Shaping a minibinder against a VRR-NUC domain protein

Our starting design is a helical minibinder of 65 residues, set against a VRR-NUC domain-containing protein from Gammaproteobacteria. All structures and binding changes here are computer predictions, not experimental observations.

Target: MHCVATEHAEQVALMRWAAAAVKRHPDLALLFAIPNGGQRHKLVAAKLRAEGVRPGVPDLFLPAPRGPHHGLFVEMKRTVGGAVSSVQKVWHRELAARGYHVVVCRGWEQAQAAILEYLCMTGVA

Starting design: MSEQELAEAFRDALQEAMLKGESAKEFFKKNPKFEKVLEKYTKGGSFKANLKAIELFFEMAKKAS

The two are predicted to dock like this:
Amino acid sequence: MHCVATEHAEQVALMRWAAAAVKRHPDLALLFAIPNGGQRHKLVAAKLRAEGVRPGVPDLFLPAPRGPHHGLFVEMKRTVGGAVSSVQKVWHRELAARGYHVVVCRGWEQAQAAILEYLCMTGVA
Amino acid sequence: MSEQELAEAFRDALQEAMLKGESAKEFFKKNPKFEKVLEKYTKGGSFKANLKAIELFFEMAKKAS
């Protein structure tokens, strides 16, 4: 697998885009990684992974309401090989029931498109 | 500090606090300005929902430590 970026690398690329895009989309300042894989705390994240902790919650959270939704959750996957586990599917269903938009994105460019689409949503909550 | 800088500081502080195993109550008690940031960005019913979601993530981070 010489050319396939890791899920972590895709998340880093997305966050780099988000940081650059905040001036145009201020709500992106609140886009954050849920803390079992955040690059900013690499040593702690590595410890959690080595201990086998996998809570199944999506990778990213944007607590900015749009349309009928309180916020957006993004599940990051590699462009090849990533699967949504049964635990992750339970989380996605429960978050959707609580008024969140939940997307699964293969690679940072798909996630970028999904976030921009979400930020353009209108409607009544 | 600009609104953007404050929101980014909130995000960074939130992630750090979760990784240190703080409770959501302790975090917001120490940082009342950050609760106002959340309220500004999430208004009304979404504020309560997003606060509860953040509280859940604090509890999950504790279990992971």

The binder's helix 1 lies along target residues A29 to P35, while helix 3 rests on target D27, L30 and P63. Helix 4 crosses a largely hydrophobic target surface that includes F61, F73, W91 and Y100.

Every replacement is in the binder. Each mutant is made from the current lead, initially the starting design, and takes over only if predicted to bind better.

Binder R11 hydrogen-bonds to the backbone of target A29, and both R11 and L14 lean on target F32. If the lead acquires R11->E and L14->F, which way does binding move?

Result: Sharply downward, most likely. The binder shifts, E11 lies against target A33, and F14 finds no lasting partner. Glutamate cannot donate arginine's hydrogen bond, which may contribute, though either replacement could be responsible.

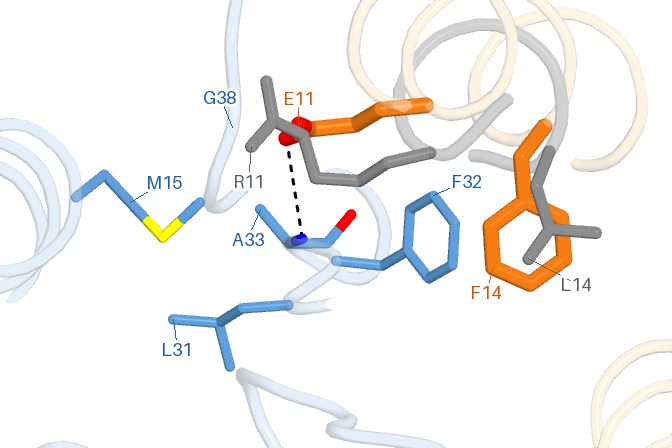
R11->E and L14->F near target F32 and A33, with the old binder laid onto the new pose, old side chains gray, new ones orange and target residues blue. Here and below, any dashes link polar atoms that lie close in one sampled model; the description keeps to bonds found in a majority of the models.

Binder T42 touches target P63 and P65. Binder N50 touches target P63 and hydrogen-bonds to target Y100 and the H70 backbone. Do T42->I and N50->M undermine what the lead does well?

Result: Yes, the prediction is that they undermine it badly. No reliable binding pose emerges. Methionine lacks asparagine's hydrogen-bonding amide, a plausible cause, but position 42 also changes.

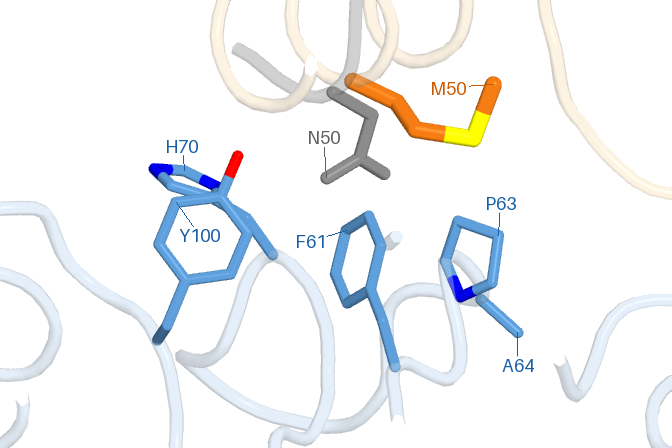
N50->M beside target P63, H70 and Y100.

Binder S46 sits against target P65 and H70, hydrogen-bonding to the histidine, while R11 holds the target's A29 backbone. Is a mutant with R11->K and S46->A a stronger binder?

Result: No, it is predicted to be weaker. K11 bonds to the backbone of target A29 and L31, but binder Q15 leaves target F32. A46 stays in contact without the hydrogen bond, so the missing hydroxyl may be part of the cost.

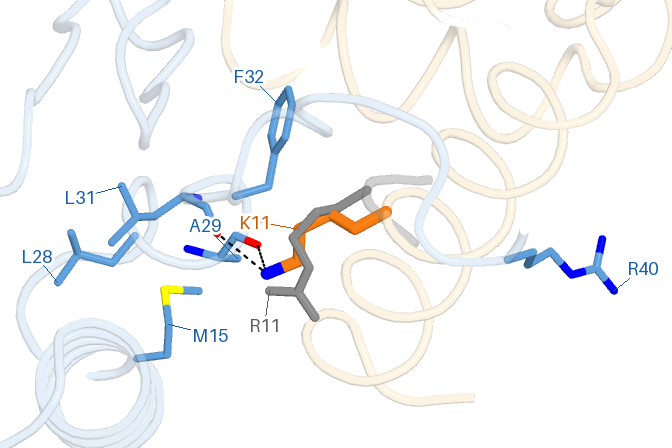
R11->K near target A29, L31 and F32.

Binder E16 grazes target H41, and binder M60 nestles against target P55, V57 and W91. Do E16->K and M60->R reduce affinity?

Result: Yes, computed affinity falls. K16 has no stable contact, and R60 retains only target W91. A charged side chain probably suits this hydrophobic patch less well than methionine.

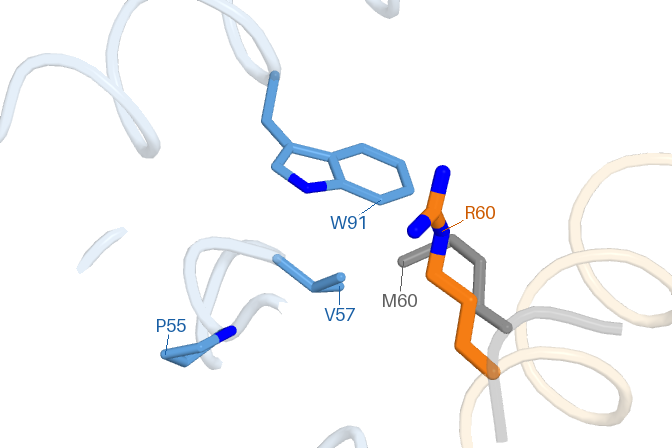
M60->R with target P55, V57 and W91.

Binder S65, at the chain's end, has no lasting contact, whereas N50 bonds to target H70 and Y100. Do you think N50->L with S65->Y holds the target more firmly?

Result: No, far less firmly in the model, which cannot place the binder with confidence. Leucine is close to asparagine in size, hinting that polarity matters at position 50, although the tyrosine's effect is not separated.

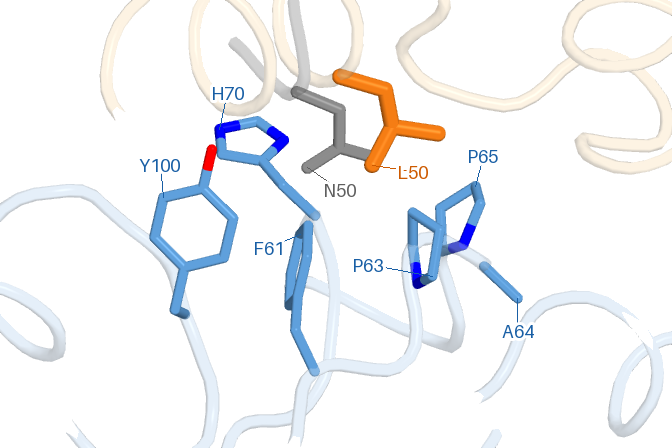
N50->L among target F61, P63, H70 and Y100.

Now N50->Y alters that same hydrogen-bonding residue, and I54->L alters one that only brushes target F61. Would you keep this mutant or drop it?

Result: Drop it; predicted binding suffers greatly. The pose is again uncertain. Tyrosine can hydrogen-bond, but its hydroxyl probably sits too far out to stand in for the short amide.

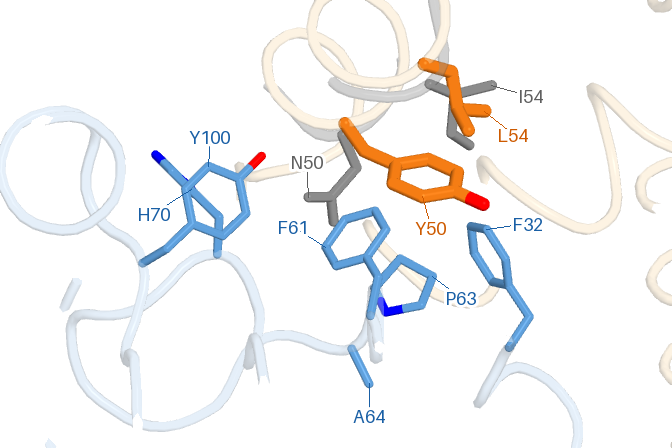
N50->Y and I54->L near target F61, H70 and Y100, with the mutant laid onto the earlier pose.

Binder Y41 rests on target D27 and L30. Suppose the lead takes Y41->W, along with N50->K at the contact with target H70 and Y100. Where does binding go?

Result: Steeply downward, most likely, with no trustworthy pose. Lysine is polar but long, and cannot accept a hydrogen bond. Every N50 mutant has a second replacement, yet their shared behavior suggests that asparagine is an anchor.

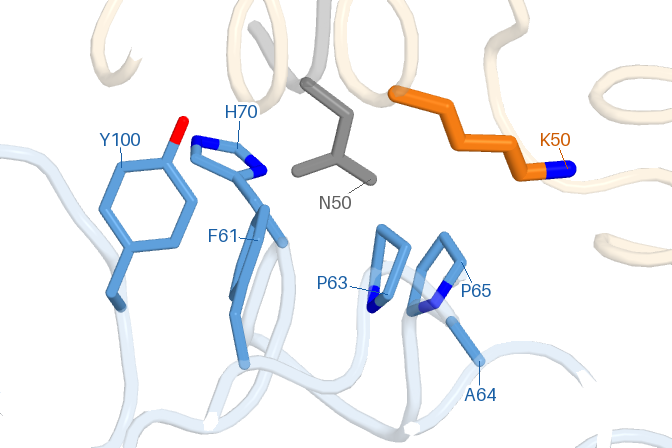
N50->K near target P63, H70 and Y100.

Binder E8 touches target A29, and E16 skims target H41. Do E8->M and E16->D undermine the lead?

Result: No, the mutant is expected to keep pace, so the lead stays. M8 still touches target A29, while D16 has no persistent partner. The charge at position 8 and the faint contact at 16 appear dispensable.

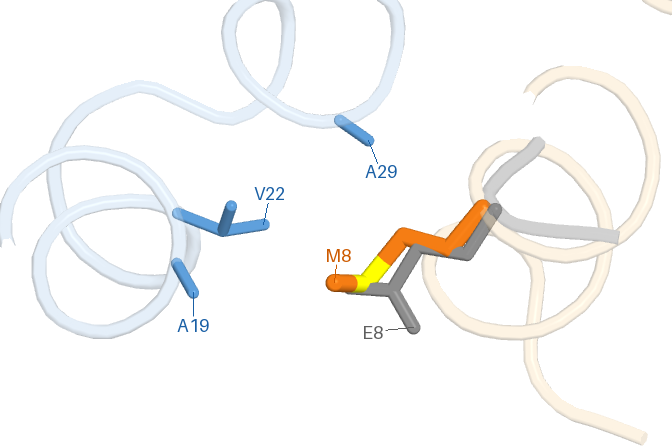
E8->M near target A19, V22 and A29.

Binder A49 touches target H70 and bonds through its backbone to target Y100, while binder A53 meets target F61. Do A49->G and A53->F make a stronger binder?

Result: Yes, stronger by prediction, and this becomes the current lead. F53 reaches target F61, F73, L95, R98 and Y100, while G49 only grazes Y100. Binder N50 also settles against target F61 and Y100, though binder L56 and A64 lose contacts. The ring probably fills hydrophobic space that alanine leaves empty, but glycine's share is unknown.

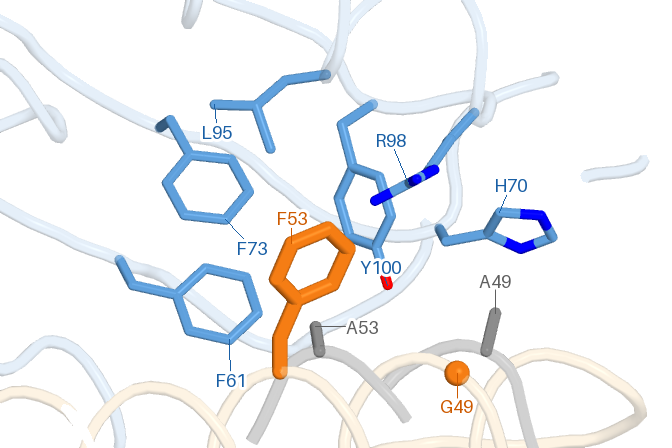
A53->F and A49->G with target F61, F73, L95 and Y100.

In this lead, binder Q15 lies on target F32, and S46 still bonds to target H70. Do Q15->Y and S46->Y reduce affinity?

Result: Yes, modelled affinity drops steeply. Y15 makes no lasting contact, and binder M18 loses target F32. Y46 touches target P65 and H70 without the hydrogen bond. Both sites may favor smaller polar side chains.

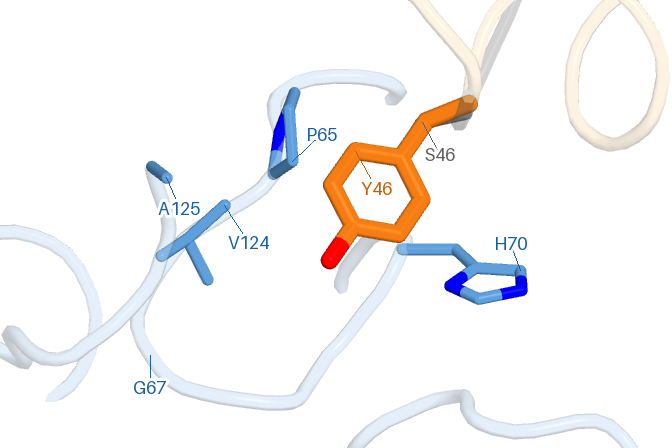
S46->Y beside target P65 and H70.

Binder F53 occupies the pocket around target F61, F73 and L95, and S65 remains without a steady partner. Would you expect F53->L with S65->Q to grip more firmly?

Result: Yes, more firmly in the model, and both replacements enter the current lead. L53 keeps target F61, F73, L95 and Y100 but gives up R98. Binder F57 trades target F32 for W91, and Q65 brushes target R40. Leucine may fill the pocket while letting its neighbors settle, though glutamine could also contribute.

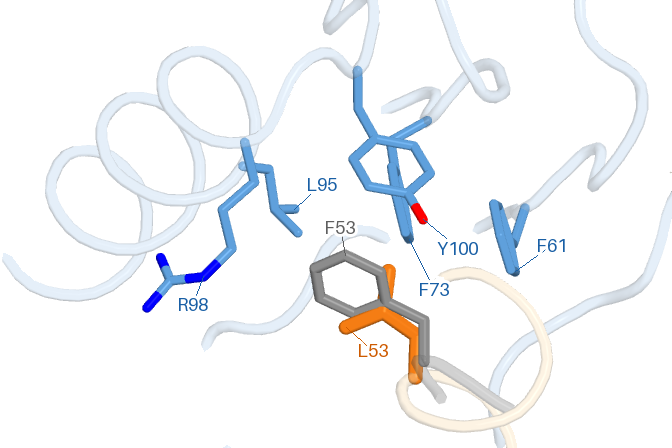
F53->L among target F61, F73, L95 and Y100.

Binder T42 now touches target P63, and G49 lightly meets target Y100. Would you keep or drop a mutant with T42->V and G49->F?

Result: Drop it; computed binding suffers. V42 keeps target P63, and F49 gains target H70 and a backbone bond to Y100, while binder I54 loses target F32. These contacts do not clearly explain the decline.

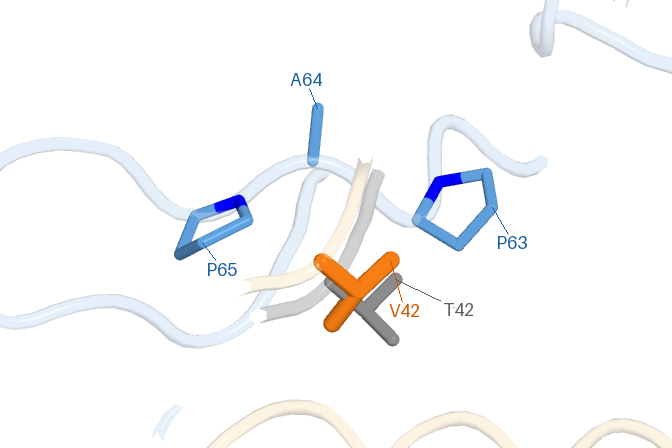
T42->V near target P63, A64 and P65.

Binder F57 is surrounded by target I34, V57, F61, F73 and W91. Binder R11 bonds to the target's A29 backbone and lies along L31 and F32. If the lead acquires R11->Q and F57->L, which way does binding move?

Result: Downward, most likely. L57 touches target F32, I34 and F61 but misses V57, F73 and W91. Q11 bonds to the backbone of target M15 instead, and helix 1 contacts move toward target A19 and A20. Both shorter side chains may lack the necessary reach.

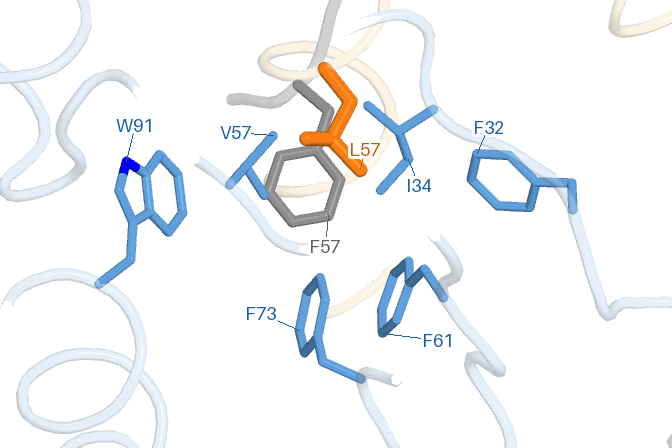
F57->L with target I34, V57, F61, F73 and W91.

Binder A7 skims target A29 and L30, and binder L19 rests on target P35. Do A7->L and L19->E undermine the lead?

Result: Yes, severely, according to the prediction. L7 reaches target P26 and A29, but E19 loses its contact and binder R11 loses its bond to the target backbone. Added bulk may displace helix 1, and glutamate is a poor partner for a proline ring.

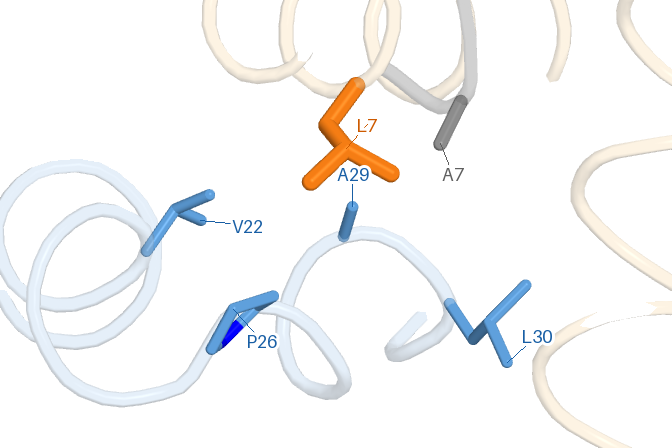
A7->L near target P26, A29 and L30.

Binder Q15 lies on target F32 and, in this lead, hydrogen-bonds to the target's A33 backbone. Binder L38 contacts target P63. Is the mutant with Q15->M and L38->E stronger?

Result: No, it is predicted to be much weaker, and its placement is uncertain. One replacement removes an amide and the other puts charge at a hydrophobic contact; either might be enough.

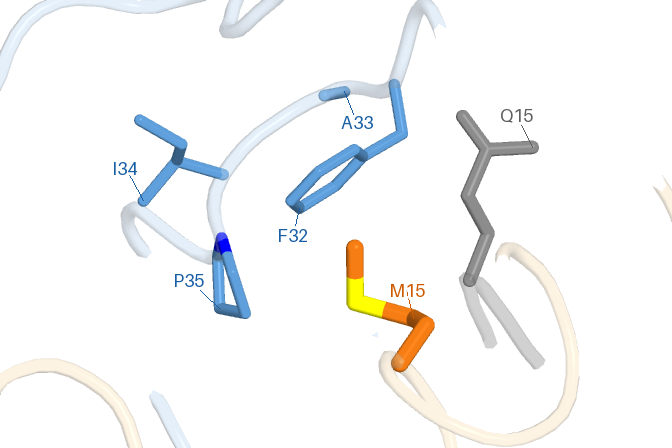
Q15->M beside target F32, A33 and P35.

Binder I54 now sits against target F32 and F61. Does I54->F, paired with Q15->Y at the contact with target F32 and A33, reduce affinity?

Result: Yes, predicted affinity falls a long way. F54 keeps both partners, but Y15 merely grazes target A33, and binder E8, R11 and L19 each lose contacts. Suspicion falls on the tyrosine, which seems to unsettle helix 1.

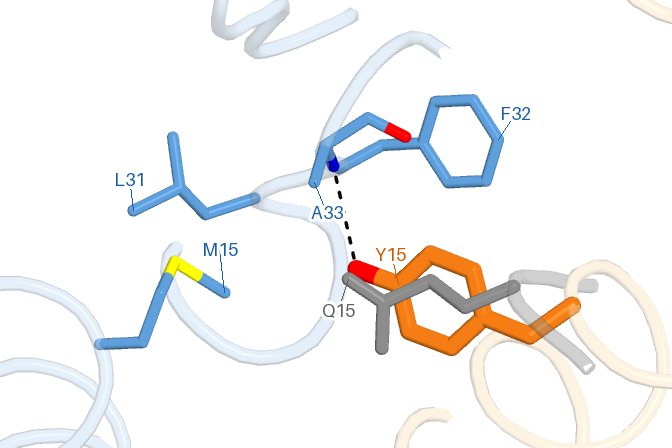
Q15->Y near target L31, F32 and A33.

Binder R11 bonds to the target's A29 backbone, and Y41 covers target D27 and L30. Do you think R11->M with Y41->N holds the target more firmly?

Result: No, much less firmly in the model. M11 touches target L30 and F32 without a hydrogen bond, and N41 keeps only target L30. Losing both a donor and a broad ring plausibly loosens the hold on this stretch.

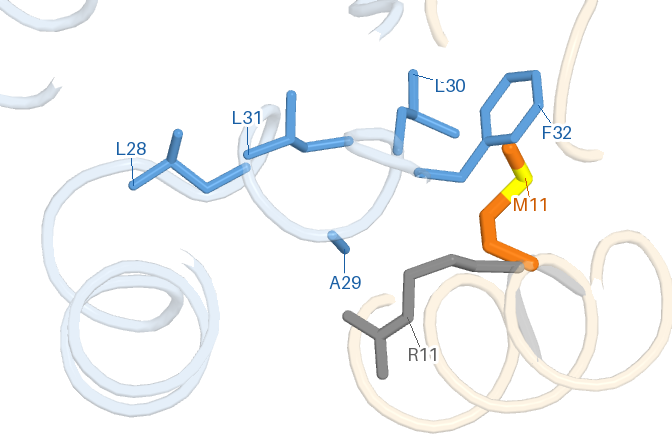
R11->M near target A29, L30 and F32.

Q15->F replaces the amide bonded to target A33, and L38->Y replaces the leucine on target P63. Keep this mutant or drop it?

Result: Drop it; expected binding suffers heavily. F15 touches target A33 and P35, and Y38 spans target L30 and P63. The new packing apparently cannot make up for glutamine's hydrogen bond and contact with target F32, though the tyrosine may share the blame.

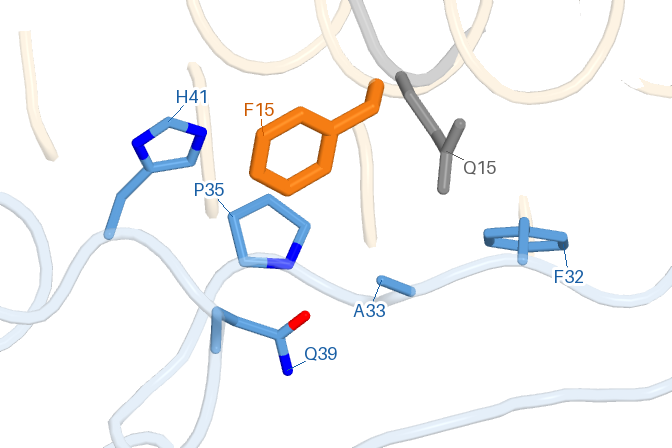
Q15->F with target F32, A33 and P35.

The best design overall carries A49->G, A53->L and S65->Q relative to the start. It is predicted to bind far better, with a confidently modelled interface.

Final design: MSEQELAEAFRDALQEAMLKGESAKEFFKKNPKFEKVLEKYTKGGSFKGNLKLIELFFEMAKKAQ

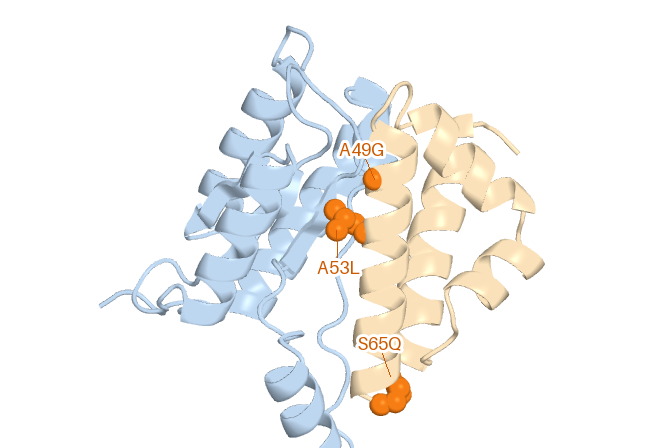
The final complex, with the target pale blue, the binder pale orange and side chains that differ from the start as orange spheres.

What does this target want? Since replacements come in pairs, single-position preferences are inferences. The predictions favor a hydrophobic face on binder helix 4: leucine at 53 in the pocket of target F61, F73, L95 and Y100, phenylalanine at 57 reaching target W91, and methionine at 60.

They also favor precise polar anchors: binder N50 for target Y100 and the H70 backbone, S46 for H70, and R11 and Q15 for the target backbone at A29 and A33. Around these, they favor keeping binder L14, L19, L38 and Y41 for packing, while positions 8 and 16 look more tolerant. They disfavor charge at binder positions 19, 38 and 60, extra bulk at 7, 46 and 49, and trading the anchors' hydrogen bonds for hydrophobic contact.